Biochemist: A tyrosine sits on a helix in the middle of this site, its ring and hydroxyl offering both a greasy surface and a hydrogen bond. The target is the Immunity protein 35 domain-containing protein from a Pseudonocardiaceae bacterium, and the binder is a 63-residue minibinder.

Target: MNLHVLDETLRRLGIPTTLVSLGSGVDSAWCVVPADSGSWEVYWLSQGTTYSHVVLDDEPTACYCLLGKLVYDQVLAGEFELPG

Starting binder: QSREERRKRLRRIAKIRLEILEENEDDIREELEKYEDDEDSELAKEYLQGFFFTIEIFKAFLA

Folding the sequences together gives this model.
Amino acid sequence: MNLHVLDETLRRLGIPTTLVSLGSGVDSAWCVVPADSGSWEVYWLSQGTTYSHVVLDDEPTACYCLLGKLVYDQVLAGEFELPG
Amino acid sequence: QSREERRKRLRRIAKIRLEILEENEDDIREELEKYEDDEDSELAKEYLQGFFFTIEIFKAFLA
């Protein structure tokens, strides 16, 4: 798993690419960004402030974290309801 | 769009998404296991667990 595979996976899932920024920070998006230490960061960026910030050991882990966050958020925002 | 057509569309979407998610399930389970005993990684574990919650939601929807 890496940024390229994450991008392809999100597209196959039909998740809007405007929701994410891969490799750099972009306002009003979920960002996955490498840090100088060799670690990786995941956060929501809004008006210069980071929210829901996590720091992961490597690129595959950060990519999977964002994937899990986005697929779950999309289900909660969508028309899917759990049958009893 | 009728209620029946919407349900048919949602089932098709859920089937496709579940298949894609299941392709990654084993790898993501391995990542979550790395953090199981890490008390300082609660938010990261929540993100990884969101993947499995989504799988269960689609399985229940399709059942």

Structural biologist: That is target Tyr64, and both binder helices reach it. Every structure and binding effect here is a computed estimate that awaits experimental testing.

Biochemist: Do Ile28→Phe, Ala44→Lys and Leu48→Pro weaken or strengthen the binder's grip?

Structural biologist: They are predicted to weaken it. Phe28, in the first helix, keeps target Tyr64 and adds Gly68. In the second, Lys44 loses target Val54, and Pro48 loses Tyr64 and Cys65. Hydrogen bonds from binder Asp27 and Tyr47 also vanish. Proline may disturb the helix, though its effect isn't isolated.

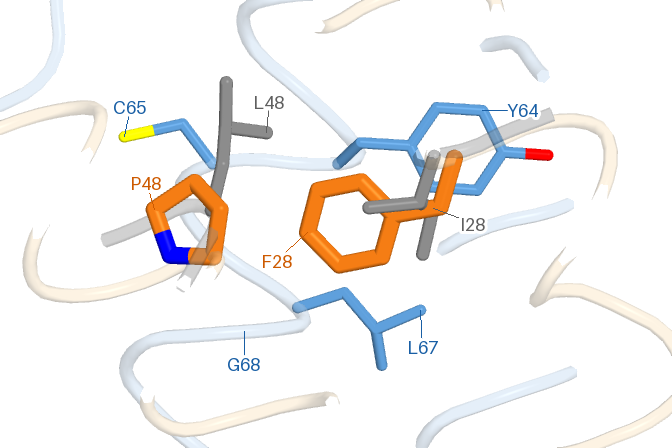
Ile28→Phe and Leu48→Pro near target Tyr64, Cys65 and Gly68, with old side chains gray, new ones orange and target residues blue. Here and below, any dashes link polar atoms that lie close in one sampled model; a bond that most other predictions lack is treated as absent in the text.

Biochemist: Rate Leu10→Val, Arg17→Asn and Tyr47→Arg as positive, negative or null for affinity.

Structural biologist: Strongly negative in the prediction, with no reliable placement for the binder. Originally, Leu10 rests on target Glu79 and Phe80, and Arg17 on Leu13. Tyr47, in the second helix, covers target Val54, Cys65 and Lys69 and hydrogen-bonds to the Ser52 backbone. Arginine may suit that largely nonpolar patch poorly.

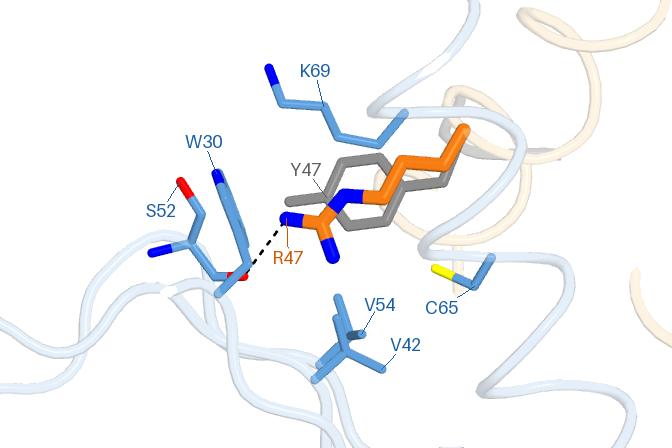
Tyr47→Arg near target Trp30, Ser52, Val54, Cys65 and Lys69.

Biochemist: Should Phe51→Leu with Phe53→Tyr be avoided?

Structural biologist: Not necessarily; the pair is predicted to be neutral. In the second helix, Leu51 still meets target Leu67 and Tyr53 still meets Tyr72, so another hydrophobic side chain apparently serves. The starting design remains the running best.

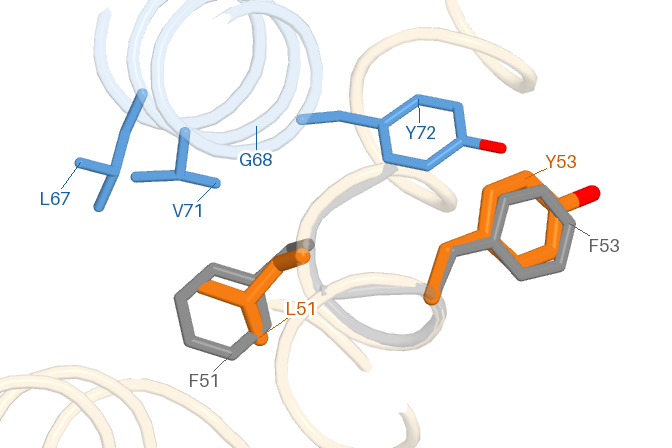
Phe51→Leu and Phe53→Tyr beside target Leu67 and Tyr72.

Biochemist: Estimate whether Arg17→Tyr with Phe51→Tyr improves, impairs or maintains binding.

Structural biologist: It is expected to impair it severely, leaving no trustworthy pose. Arg17's hydrogen bond to the target Leu13 backbone is at stake, and Tyr51 brings a hydroxyl where phenylalanine meets target Leu67. Burying that polar group could be costly, but either mutation may be responsible.

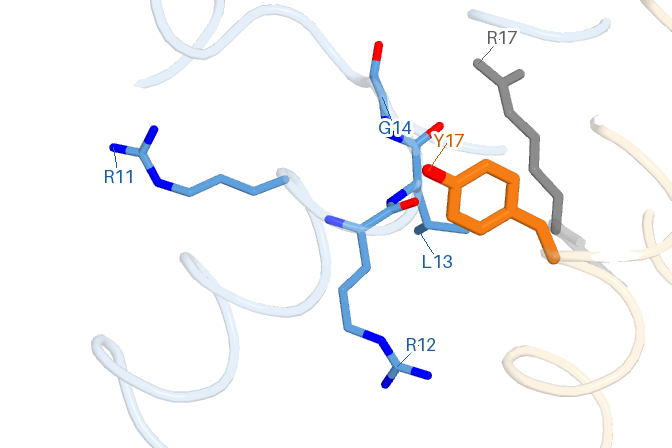
Arg17→Tyr, laid onto the earlier pose, near target Arg12, Leu13 and Gly14.

Biochemist: What do Glu31→Asp, Tyr35→Arg and Leu48→Asp do to the grip?

Structural biologist: They loosen it, by the prediction. Late in the first helix, Glu31 hydrogen-bonds to target Thr61 and lies against Tyr64, while the shorter Asp31 only grazes Thr61. Arg35 loses tyrosine's snug fit on Thr61. Asp48 scarcely reaches target Tyr64 and Cys65, a surface that probably prefers leucine to a charge.

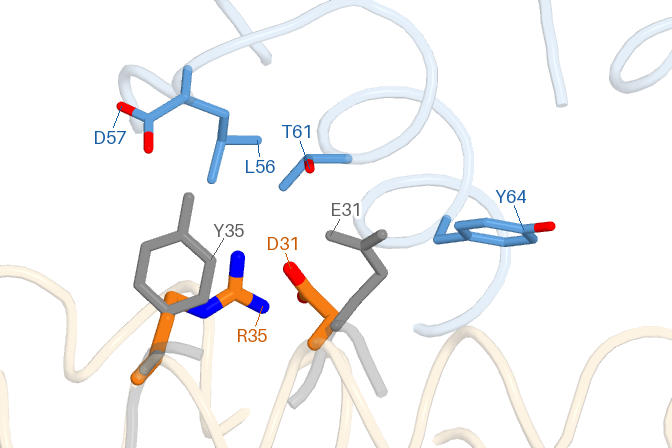
Glu31→Asp and Tyr35→Arg near target Leu56, Thr61 and Tyr64.

Biochemist: Are Arg17→Ile and Phe58→Trp positive, negative or null?

Structural biologist: Very negative, in the model. Ile17 keeps target Leu13 and adds Val71, but cannot make arginine's hydrogen bond. Trp58, late in the second helix, trades target Val75 for Val71. Binder Ala14 and Ile20 lose their contacts while Ile16 and Glu19 gain some, suggesting that the first helix sits differently.

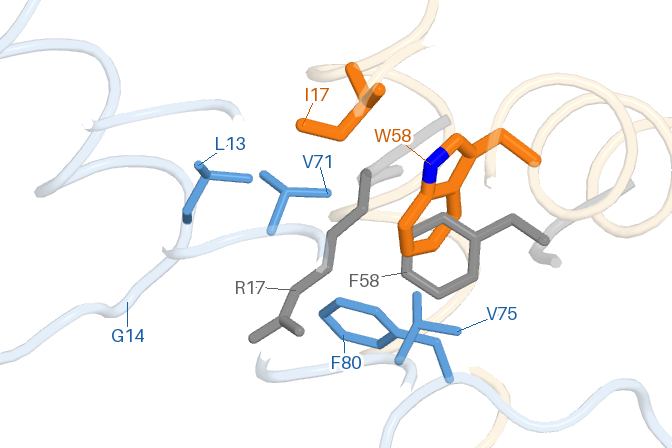
Phe58→Trp and Arg17→Ile near target Leu13, Val71, Val75 and Phe80.

Biochemist: Should a designer avoid Leu10→Gln, Ile20→Gln and Lys34→Ala together?

Structural biologist: Yes, predicted binding drops sharply. Along the first helix, Gln10 leaves target Glu79 and Phe80, Gln20 leaves Arg12 and Leu13, and Ala34 gives up a faint touch on Asp58. The binder shifts, taking its Ile13 and Ala14 off target Phe80. Making two hydrophobic contacts polar plausibly unseats it.

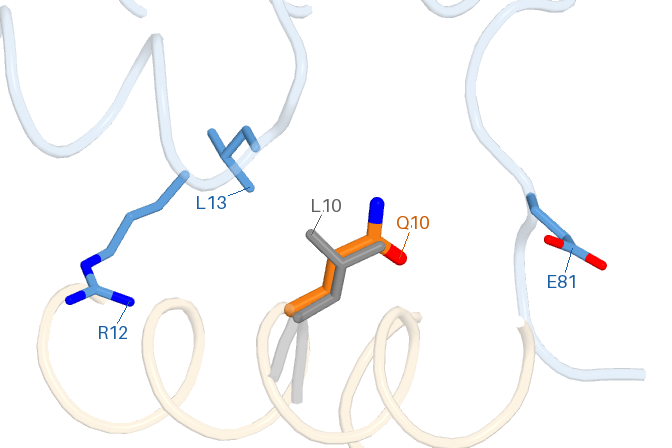
Leu10→Gln, with the old binder laid onto the new pose, near target Arg12, Leu13 and Glu81.

Biochemist: What is your estimate for Arg17→Asn with Tyr35→Phe?

Structural biologist: Predicted binding improves, making this the running best. Asn17 stays against target Leu13 without the backbone hydrogen bond, so that bond seems dispensable. Phe35 keeps target Thr61 and adds Leu56, a nonpolar neighbor suited to a bare ring. Asn17 also appears in the earlier mutant with Val10 and Arg47, which casts suspicion on those two.

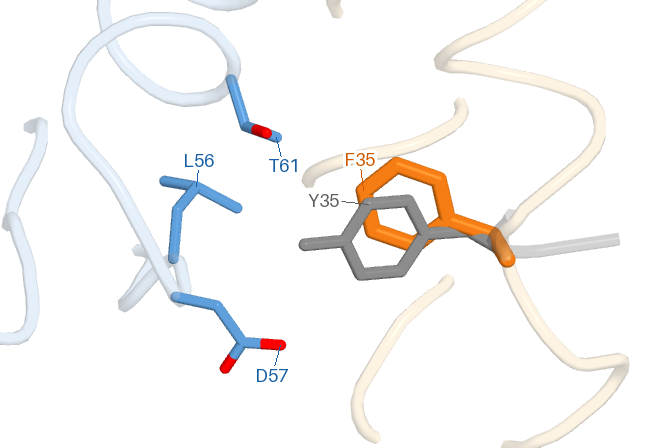
Tyr35→Phe beside target Leu56, Asp57 and Thr61.

Biochemist: On that design, do Glu23→Gln and Phe61→Leu weaken or strengthen the grip?

Structural biologist: The model says they weaken it. Neutral Gln23, in the first helix, cannot keep glutamate's salt bridge to target Arg12. Near the binder's C-terminus, Phe61 now spans target Glu81, Leu82 and Pro83, whereas Leu61 reaches only Leu82. Either loss could matter.

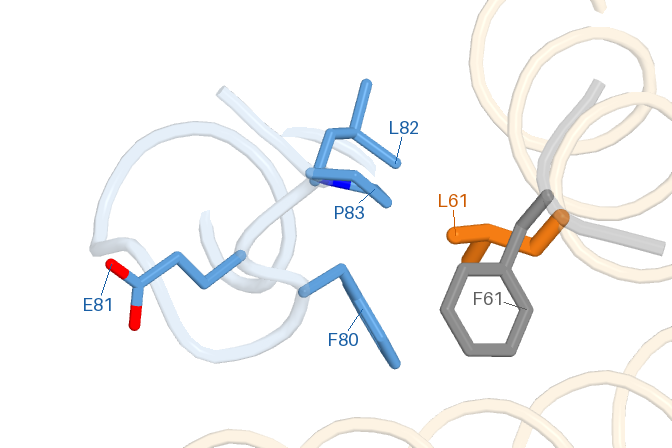
Phe61→Leu near target Glu81, Leu82 and Pro83.

Biochemist: How do you rate Leu10→Tyr, Ile28→Thr and Phe61→Val?

Structural biologist: Positive for predicted affinity, and all three are carried forward. Leu10 by now only brushes target Glu81, but Tyr10 lies across Phe80, Glu81 and Leu82. Val61 lets go of that tail, and Thr28 only skims target Tyr64. The new ring may take over from Phe61, which would make the lost salt bridge the likelier problem in the previous mutant.

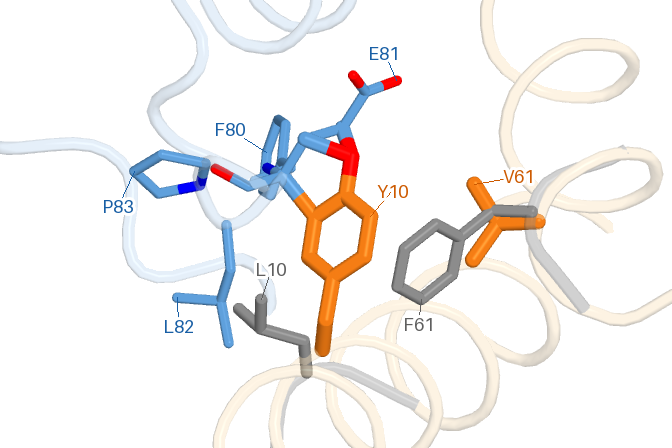
Leu10→Tyr and Phe61→Val near target Phe80, Glu81, Leu82 and Pro83.

Biochemist: Should Ala44→Val, Tyr47→Arg and Phe58→Asp be avoided?

Structural biologist: As a set, yes: predicted binding falls steeply and no dependable pose emerges. All lie in the second helix. Ala44 makes only light contact, but Tyr47 now also meets target Trp30, and Phe58 covers Val75 and Phe80. Replacing both rings with charges probably undermines those hydrophobic contacts.

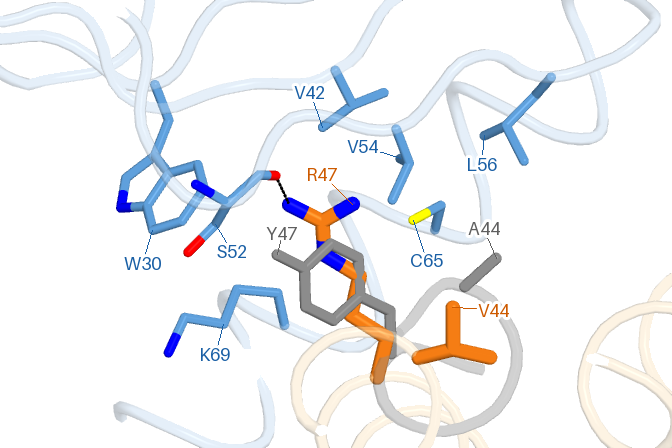
Tyr47→Arg and Ala44→Val near target Trp30, Val54, Leu56, Cys65 and Lys69.

Biochemist: Does Tyr10→His with Ile57→Arg improve, impair or maintain binding?

Structural biologist: It is expected to maintain it, and the running best stands. His10 exchanges tyrosine's broad contact for a hydrogen bond to target Glu81. Arg57, in the second helix, moves from target Val75 to Leu82, as does binder Phe58. This edge seems to accept several arrangements.

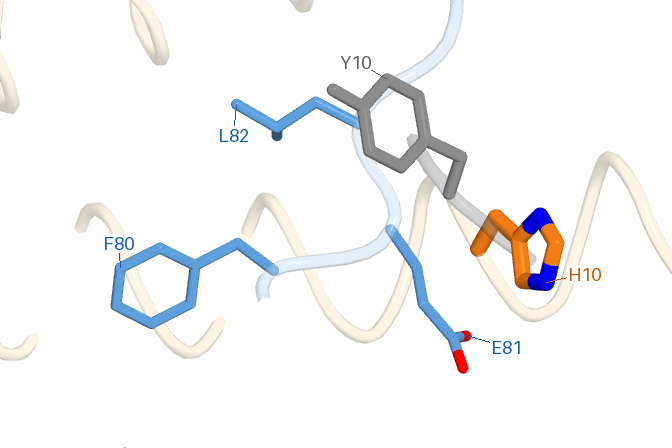
Tyr10→His beside target Phe80, Glu81 and Leu82.

Biochemist: Is the grip weaker or stronger with Phe35→Tyr and Phe53→Ile?

Structural biologist: Weaker, as computed. Yet Tyr35 keeps target Thr61, adds Leu56 and hydrogen-bonds to the Asp57 backbone, while Ile53 retains phenylalanine's partner, target Tyr72. The contacts don't explain the decline, although it agrees with the earlier gain when Phe35 comes in.

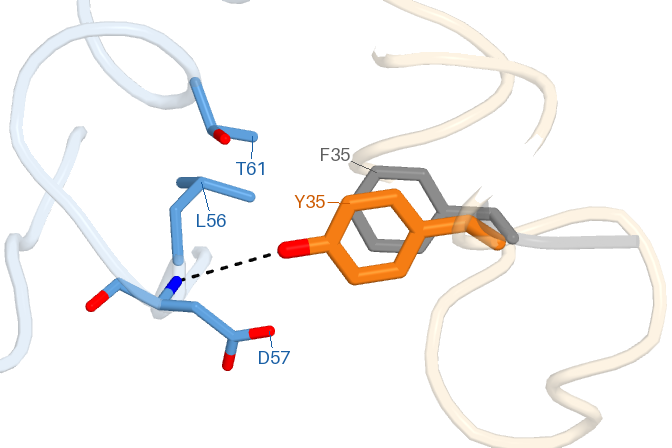
Phe35→Tyr beside target Leu56, Asp57 and Thr61.

Biochemist: Rate Ala44→Val with Phe58→Tyr.

Structural biologist: Positive, the model suggests, and this becomes the running best. Alanine hardly reaches target Val54 and Leu56, while Val44 settles against both, plausibly filling a gap on those strands. Tyr58 keeps target Val75 but loses Phe80, and binder Leu21 gains target Val71. Neither mutation can take sole credit.

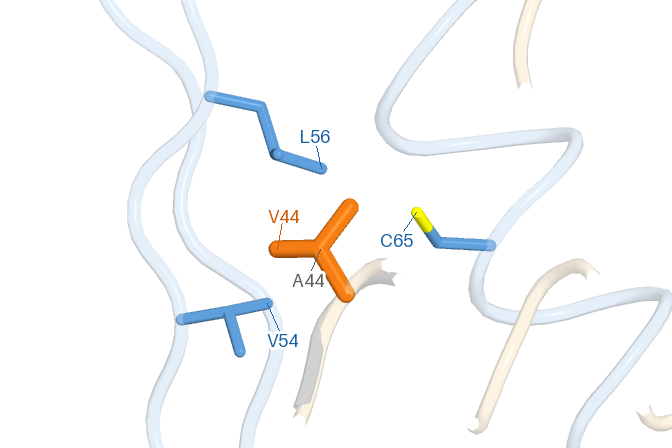
Ala44→Val near target Val54, Leu56 and Cys65.

Biochemist: Should Glu23→Tyr, Glu31→Lys and Phe51→Gln be avoided?

Structural biologist: Yes, predicted binding suffers badly, and the binder cannot be placed with confidence. The mutations remove the glutamates that pair with target Arg12 and Thr61, and the ring against Leu67. Lys31 might relieve repulsion from nearby target Asp58, but any such benefit seems overwhelmed.

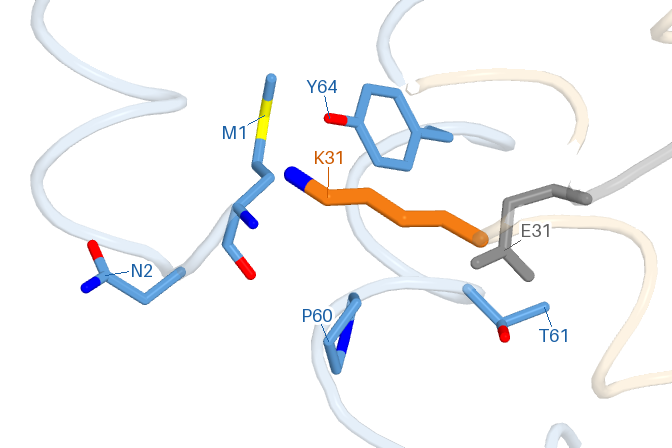
Glu31→Lys, laid onto the earlier pose, near target Pro60, Thr61 and Tyr64.

Biochemist: Estimate the effect of Thr28→Phe with Lys34→Ser.

Structural biologist: Predicted binding is heavily impaired. Phe28 presses on target Tyr64 more than threonine does, and Ser34 loses only a slight touch on Thr61. But binder Asp27 loses its hydrogen bond to target Tyr64, and binder Tyr47 its bond to the Ser52 backbone. Both Phe28 mutants break these bonds, hinting that the ring wedges the partners apart.

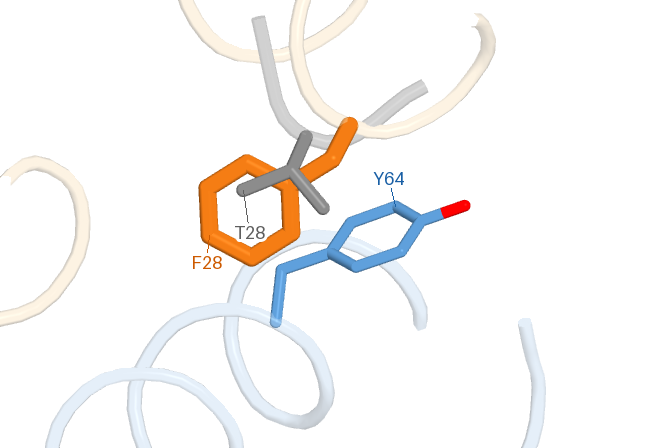
Thr28→Phe beside target Tyr64.

Biochemist: Do Asn24→Phe, Thr28→Gly and Tyr47→Trp weaken or strengthen the grip?

Structural biologist: Neither; the predicted grip is essentially unchanged, so they aren't kept. In the first helix, Phe24 extends beyond target Tyr64 to Met1, Val5 and Thr9, while Gly28 stays marginal. Trp47 keeps target Trp30, Cys65 and Lys69 and swaps Val54 for Val42. Added packing may offset the lost hydrogen bonds from binder positions 27 and 47.

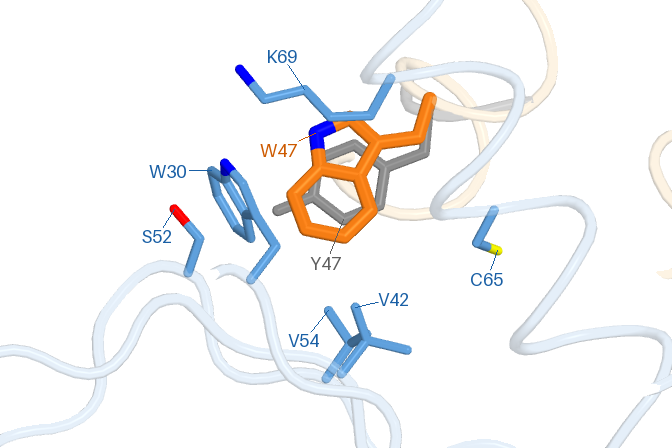
Tyr47→Trp near target Trp30, Val42, Ser52, Val54, Cys65 and Lys69.

Biochemist: Are Phe51→Ile and Phe53→Leu positive, negative or null?

Structural biologist: Null, by the prediction. Ile51 only skims target Leu67, Gly68 and Val71, and Leu53 stays on target Tyr72. Neither position seems to require a ring, and the running best is unchanged.

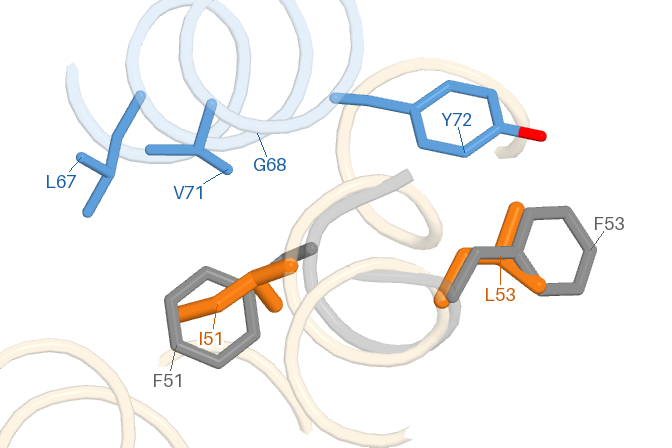
Phe51→Ile and Phe53→Leu near target Leu67, Gly68, Val71 and Tyr72.

Biochemist: Which design comes out best overall?

Structural biologist: The one carrying Leu10→Tyr, Arg17→Asn, Ile28→Thr, Tyr35→Phe, Ala44→Val, Phe58→Tyr and Phe61→Val. It is predicted to bind far better than the start, with a confidently modelled interface, although Tyr10 no longer makes a clear contact.

Final binder: QSREERRKRYRRIAKINLEILEENEDDTREELEKFEDDEDSELVKEYLQGFFFTIEIYKAVLA

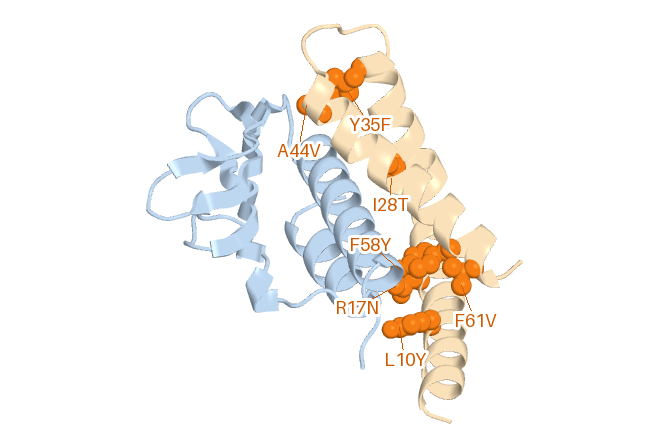
The final complex, with the target pale blue, the binder pale orange and side chains that differ from the start as orange spheres.

Biochemist: What does this target want from a binder?

Structural biologist: The predictions favor a hydrophobic second helix: valine at 44 against target Val54 and Leu56, a large aromatic at 47 by Trp30, Cys65 and Lys69, leucine at 48 on Tyr64 and Cys65, and phenylalanine or tyrosine at 58 on Val75. Binder positions 51 and 53 accept leucine as well as phenylalanine.

On the first helix, they favor keeping Ile20 and Leu21 against target Leu13, with asparagine at 17, a small residue at 28 and phenylalanine at 35. Polar contacts complete the fit, from binder Glu23, Asp27 and Glu31 to target Arg12, Tyr64 and Thr61 respectively.

Since mutations come in groups, each individual preference is an inference. With that caution, the predictions argue against charges at binder positions 47, 48 and 58, proline at 48, polar groups at 20 and 51, phenylalanine at 28, and giving up the glutamates at 23 and 31.